The target is a DUF1795 domain-containing protein from Amycolatopsis.

Target sequence: MVATIPVPIEFSLPEGWRSVPPDAVNAEEVAFVALRPPSLKGFTPNITITGELQDRGVPLSQLADEALERLRRGAPDAQLGRRNEVGSADNPGLTQAVRMSLLLDDKPEQLVQLQVFLGMRDTRDESRYAVLQIVLSALAEQFSQVVGDFQNFLSTIRPEGAR

Starting binder: ESRWIRLNGALFNPETGRYLYPSDFENPYEDGRVSWRDFIAEILQAIESFFEGADSPEARLEAILSP

This is the structural model for those sequences.
């Protein structure tokens, strides 16, 4: 299983963010990683992008539930906060917040993720459907400092050639 | 002509600061039924709706984490 972005996108990073190779941060399953230094307690806020082809019958809520269950394998206390669904049948969107505990230098810390799922159909083959997952990760005490950057980042994303 | 260099899993244009992740998937917005700009605006609005009524950083965090 290879994490790729199956839809062509362009984007910019917000000021203070920089890309890193996904394998340099043990994130080989994601297609793109950006970090926002400095770290706090050994954790650096980050944005990741991944994407997969999916069957068109799969609701984004099912994928979001599966994402939560995967987090629970490493953080059993992972818990859903708010979730919203928007968009249309052809282009659904879902946003959700998740909190969980991490041990950083043997101390429990609270991590927050703001996850965005975007569904897109292939205009060449309507049976092909892609879902992008875009995730902000930050410690609870870092979150308010970076959530605006994440919103700015999302505003820069566009499909290649969609001007 | 802009030059794209490979950087960290994507292509990067150092003159513009933009990243590009190419794919053979055709642009889904060419038929004009849904604008990408409007779709992203809905996503951003959905995120902001998490914070309705919250007027401090602590309140904003609490609001988004409440089920």
């Amino acid at each position: 299983m290879v994490a790729t972005i199956p839809v062509p996108i362009e984007f910019s990073l917000p000021e203070g963010w920089r890309s890193v190779p996904p394998d340099a941060v043990n994130a080989e399953e994601v297609a793109f990683v950006a970090l926002r230094p400095p770290s706090l307690k050994g954790f650096t806020p980050n944005i990741t992008i991944t994407g997969e082809l999916q069957d068109r019958g799969v609701p984004l809520s099912q994928l979001a539930d599966e994402a939560l269950e995967r987090l629970r394998r490493g953080a059993p206390d992972a818990q859903l906060g708010r979730r919203n669904e928007v968009g249309s049948a052809d282009n659904p969107g879902l946003t959700q917040a998740v909190r969980m505990s991490l041990l950083l230098d043997d101390k429990p810390e609270q991590l927050v993720q703001l996850q965005v799922f975007l569904g897109m159909r292939d205009t060449r083959d309507e049976s092909r459907y892609a879902v992008l997952q875009i995730v902000l990760s930050a410690l609870a005490e870092q979150f308010s400092q970076v959530v605006g950057d994440f919103q700015n980042f999302l505003s820069t994303i566009r499909p290649e050639g969609a001007r | 002509e802009s030059r794209w260099i490979r950087l960290n899993g994507a292509l990067f244009n150092p003159e513009t600061g933009r990243y590009l992740y190419p794919s053979d998937f055709e642009n889904p917005y060419e038929d004009g039924r849904v604008s990408w700009r409007d779709f992203i605006a809905e996503i951003l609005q959905a995120i902001e709706s998490f914070f309705e009524g919250a007027d401090s950083p602590e309140a904003r965090l609490e609001a988004i984490l409440s089920p």

Every structure and binding outcome here is a computed prediction, and nothing was measured.

## Positions 25 and 49

Do the binder swaps F25→A and S49→Y undermine what the starting design does well? Yes, predicted binding is worse.

F25 sits in a loop, its ring nestled among the target's V7, P8, R121, D122, R128 and A130. Alanine makes no lasting contact there. On the first helix, tyrosine gives up serine's hydrogen bond to the target's N84 and only grazes the surface. Either loss could matter, and both swaps are dropped.

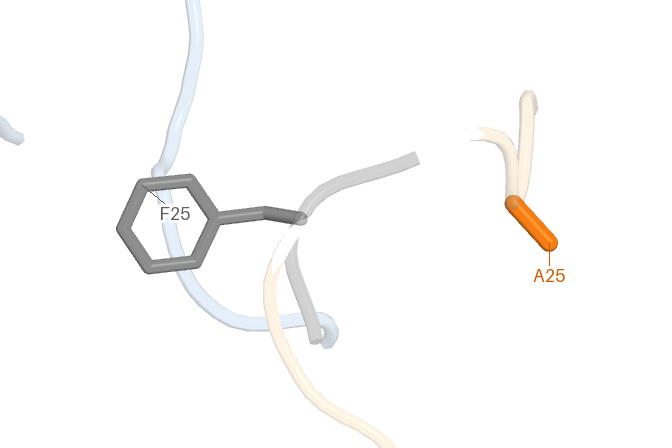
F25→A with the old binder overlaid on the new pose, old side chain gray and new orange; target residues, blue in these close-ups, are too distant to appear. Throughout, dashed lines are the polar contacts of just the one model drawn; only those that persist from model to model count as bonds in the text.

## Positions 46 and 50

How do A46→E and F50→I rate as changes to the first helix? Most likely neutral for binding, so neither is kept.

Glutamate hydrogen-bonds to the target's N84, as alanine's backbone did, and also reaches V86. F50 spreads across the target's R82, R83, N84, T95 and L114, while the smaller isoleucine retains just R82. The swaps may offset each other, or both may matter little.

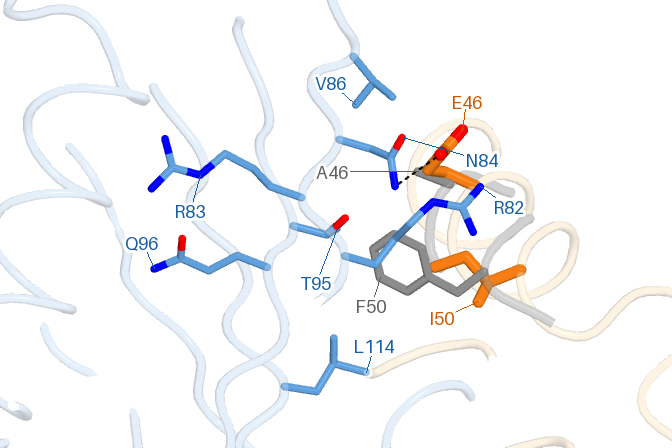
A46→E and F50→I beside the target's R82, N84, V86 and T95.

## Positions 19 and 25

Do Y19→F and F25→Y leave the binder better or worse off? Neither: modelled binding is about equal, and the starting design stays.

Position 19 lies on a binder strand that pairs with the target's F11. Phenylalanine preserves that pairing and the contacts with the target's L13, S19 and F32, losing the hydrogen bond to S19. Tyrosine at 25 trades the old niche for the target's P6 and L53, perhaps to accommodate its hydroxyl.

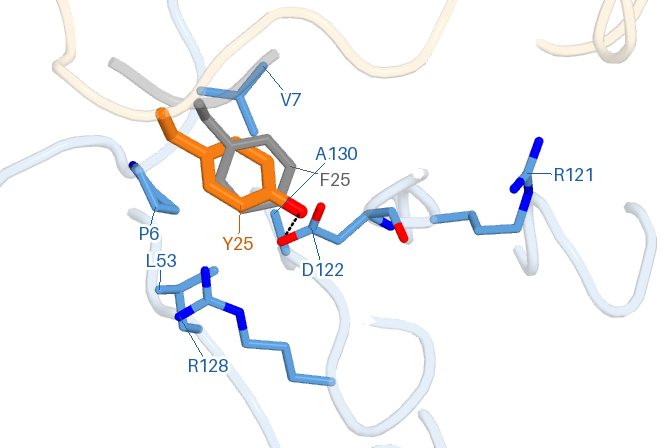
F25→Y near the target's P6, V7, L53 and R128.

## Positions 19 and 66

Would Y19→F with S66→A strengthen the grip? No, predicted binding stays roughly where it was, and both are set aside.

The ring at 19 again keeps its contacts, suggesting that the hydrogen bond from tyrosine's hydroxyl is dispensable. In the binder's tail, serine and alanine alike only brush the target's G81 and R82.

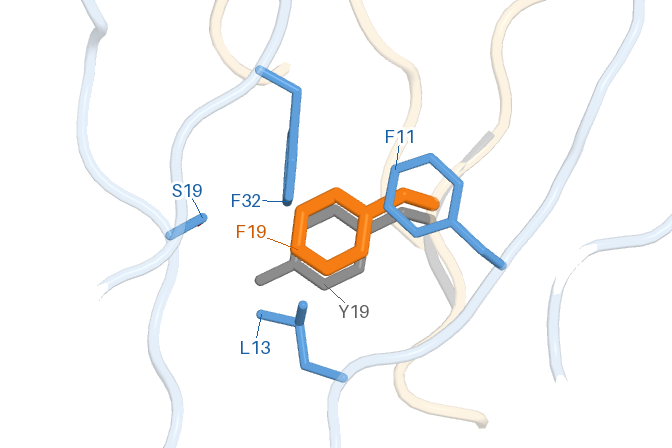
Y19→F among the target's F11, L13, S19 and F32.

## Position 8

Is the binder weaker or stronger with N8→D? Neither, by prediction, so N8 stays.

This loop residue rests against the target's S19, V20 and P21. Aspartate retains those contacts and a hydrogen bond to S19, but lacks the amide donor needed to bond with that residue's backbone. The loss appears to cost little.

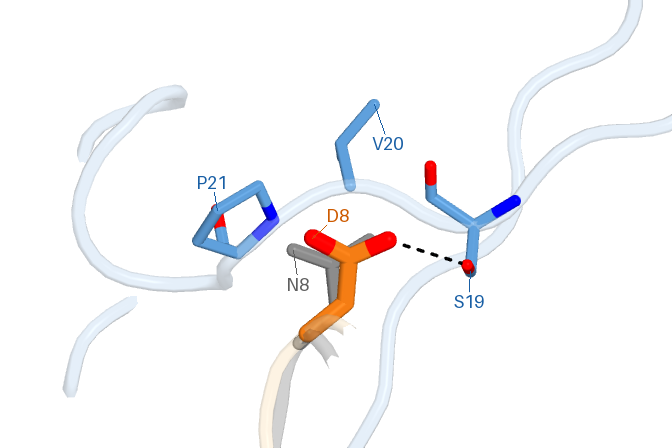
N8→D next to the target's S19, V20 and P21.

## Position 33

Does R33→W undermine the best design so far? No, it keeps pace in predicted binding, though it is not adopted.

The loop arginine has no persistent partner, whereas tryptophan leans on the target's R158 and P159. A large ring against this terminal stretch of the target seems to add contact without much benefit.

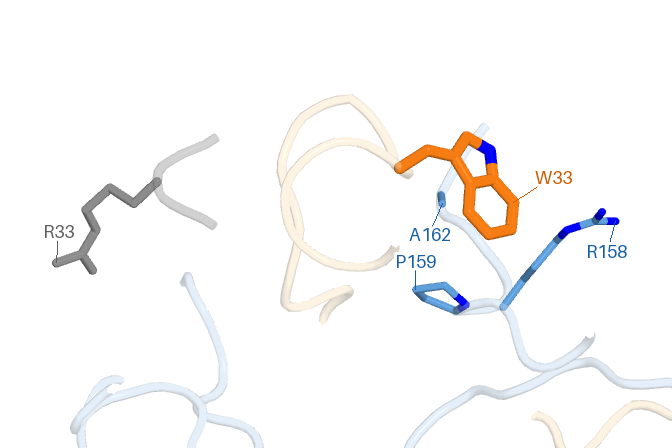
R33→W, with the old binder overlaid on the new pose, near the target's R158, P159 and A162.

## Positions 22 and 26

How do the loop swaps P22→E and E26→R rate? Beneficial, according to the prediction, and this variant becomes the best design so far.

Neither residue at 22 makes steady target contact. At 26, glutamate simply lies against the target's R124. Arginine does too, despite the like charge, and its backbone now hydrogen-bonds to the target's D122 and T123. The binder's Y29 and E30 also gain contacts with the target's tail. A better-seated loop may explain the gain, but neither swap can be credited alone.

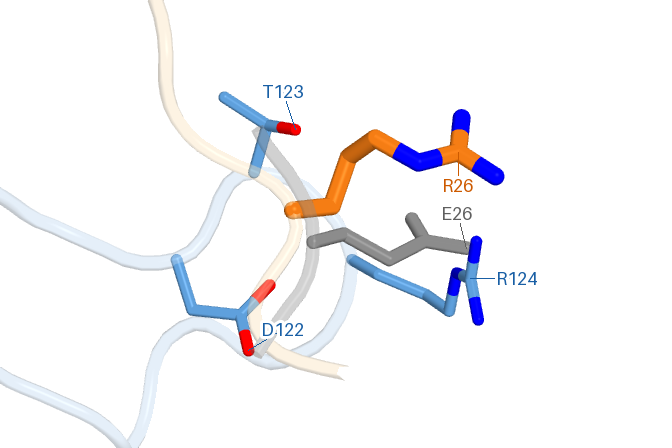
E26→R alongside the target's D122, T123 and R124.

## Position 26

Does R26→P put the binder ahead of the best design so far, or behind it? Neither: binding is computed to be about equal, and R26 remains.

Proline still touches the target's R124 but, having no backbone NH, loses the hydrogen bonds to D122 and T123. The binder's D24 regains a backbone bond to R124, which may compensate. Neither arginine nor its bonds look essential here.

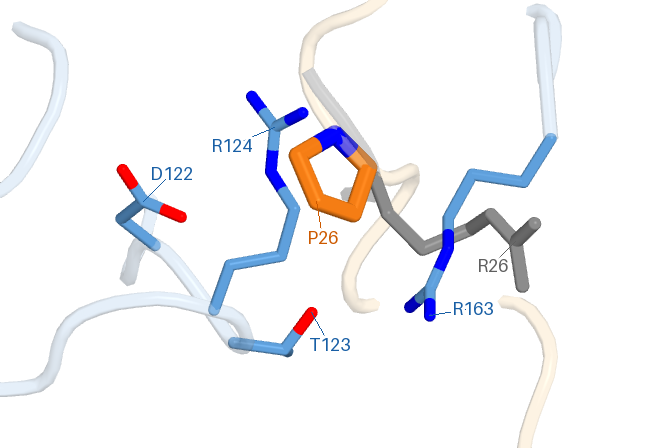
R26→P beside the target's D122, T123, R124 and R163.

## Positions 19 and 64

Would Y19→V and I64→D tighten the hold on the target? No, they weaken the predicted grip, and both are discarded.

Valine keeps the strand pairing but cannot reach the target's L13 or S19. On the second helix, I64 touches the target's hydrophobic A97, L114 and F143 and makes a backbone bond to R82. Aspartate gives these up for a salt bridge with R82 and contact with G81. The missing ring, a charge near a greasy patch, or both could be responsible.

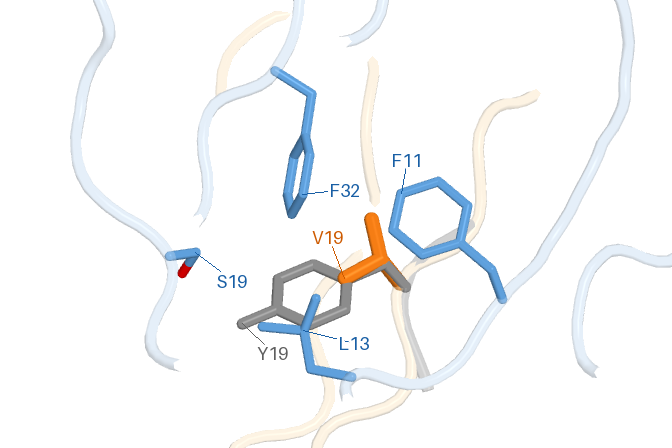
Y19→V with the target's F11, L13, S19 and F32.

## Positions 50 and 60

Weaker or stronger with F50→I and R60→N? Neither, in the model, so the best design so far stands.

Isoleucine again shrinks a broad footprint to the target's R82 alone, and the backbone bond to that residue disappears. Position 60, on the second helix, has no steady partner before or after. The contacts do not explain why so much can be shed so cheaply.

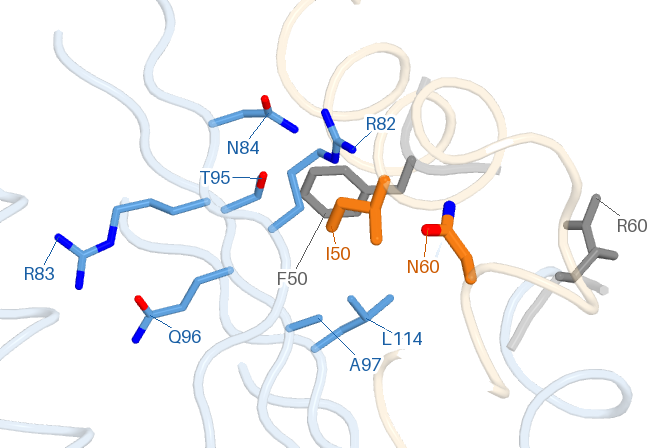
F50→I and R60→N, with the target's R82, N84, T95 and L114.

## Position 67

Does P67→D undercut the binder? No, predicted binding holds level, and the swap is not retained.

At the end of the chain, proline skims the target's G81 and R82, and aspartate skims only G81. The new charge forms no salt bridge, so it probably has little to offer.

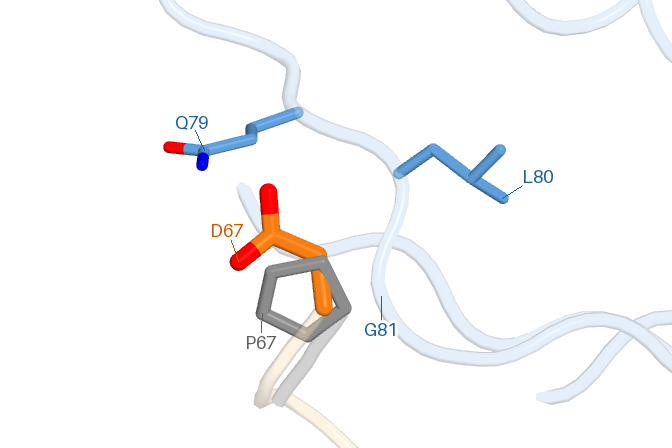
P67→D near the target's Q79, L80 and G81.

## Position 20

How does L20→R rate for binding? Most likely beneficial, and it is carried forward.

On the binder's pairing strand, leucine puts a hydrocarbon side chain against the target's acidic E10. Arginine keeps that contact, adds a salt bridge and reaches the target's G161. The binder's R18 also recovers a hydrogen bond to the target's S12. Matching the charge of E10 is a plausible source of the gain.

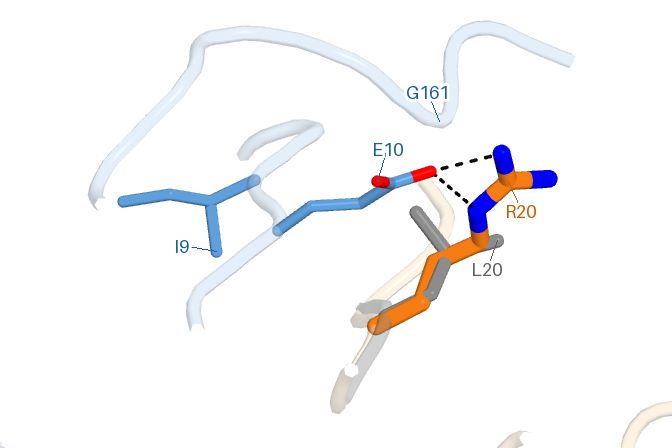
L20→R next to the target's I9, E10 and G161.

## Positions 19 and 24

Is the binder better or worse with Y19→M and D24→S? Far worse, the prediction says, and neither is kept.

Like valine, methionine holds on to the target's F11 and F32 but loses L13 and S19. The binder's N8 lets go of S19 as well. In the loop, serine forfeits D24's salt bridge to the target's R128. Both variants lacking a ring at 19 fare poorly, though each carries another swap that could share the blame.

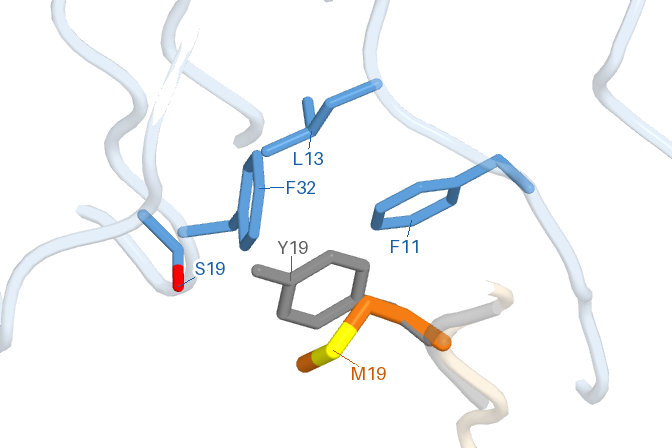
Y19→M amid the target's F11, L13, S19 and F32.

## Position 50

Would F50→M strengthen the grip? No, expected binding is little changed, so F50 stays.

Flexible and hydrophobic, methionine still reaches the target's R82, T95, Q96 and L114, though not R83 or N84. Together with the isoleucine variants, this suggests the site does not require an aromatic ring.

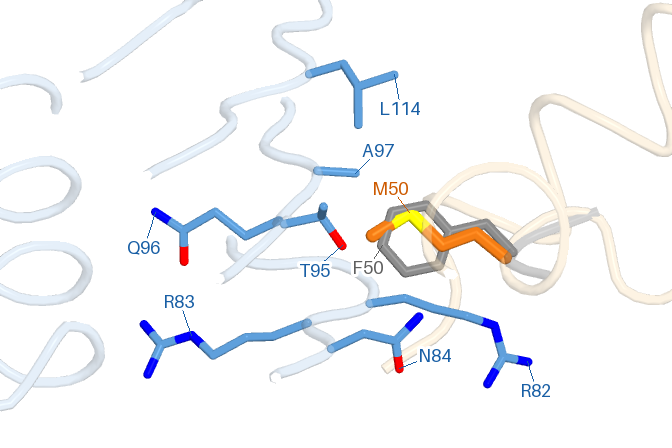
F50→M by the target's R82, T95, Q96 and L114.

## Position 40

Does I40→W make for a weaker or stronger binder? Neither, as modelled, and it is left out.

From the first helix, isoleucine hardly reaches the target's L154 and S155. Tryptophan settles against the target's L118, L154 and I157 and hydrogen-bonds to the L154 backbone. However, the binder's I43 loses its contact with L118, so the extra bulk may partly replace existing packing.

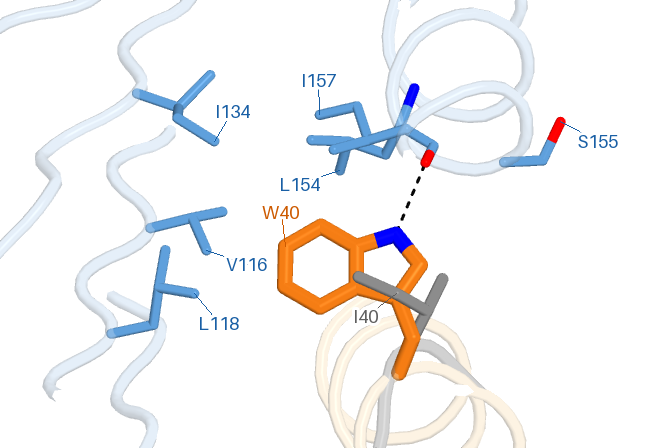
I40→W with the target's L118, L154, S155 and I157.

## Position 64

Does I64→A undermine the best design so far? No, it builds on it: predicted binding improves, and the swap is kept.

Alanine preserves the backbone bond to the target's R82 while giving up A97, L114 and F143. Other binder residues gain contacts: F50 with the target's A97, F51 with V147, and L61 with V112. A small side chain may let the helices settle more snugly. Unlike the aspartate tried earlier, alanine brings no charge and keeps the backbone bond.

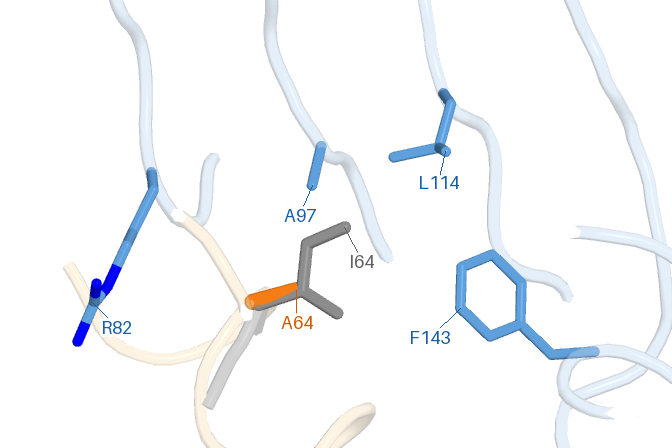
I64→A facing the target's R82, A97, L114 and F143.

## What the target wants

The best design overall carries L20→R, P22→E, E26→R and I64→A. Its interface is confidently modelled, and it is predicted to bind far better than the starting design.

Final binder: ESRWIRLNGALFNPETGRYRYESDFRNPYEDGRVSWRDFIAEILQAIESFFEGADSPEARLEAALSP

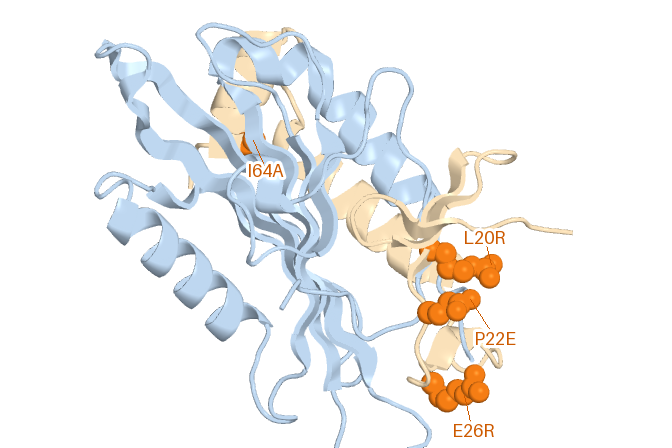
The final complex, target pale blue and binder pale orange, with side chains that differ from the start as orange spheres.

The predictions favor a binder strand, R18 to Y21, paired with the target's I9 to F11. It does best with an aromatic ring at 19 and arginine at 20 to meet the target's E10. In the following loop, they favor E22 and R26 as a pair, though proline also serves at 26. An acidic residue at 24, facing the target's R128, and a ring at 25 look worth keeping.

The binder's helices supply a hydrophobic face through W36, F39, I43, L44, I47, F51, L61 and L65, none of them varied here. Position 50 accepts several hydrophobic side chains, while 64 favors small, uncharged alanine.

The combinations to avoid, by prediction, are A25 with Y49, V19 with D64, and especially M19 with S24, all of which remove an aromatic ring from the interface. Extra contact alone is no guide: tryptophan at 33 or 40 touches more of the target without improving predicted binding.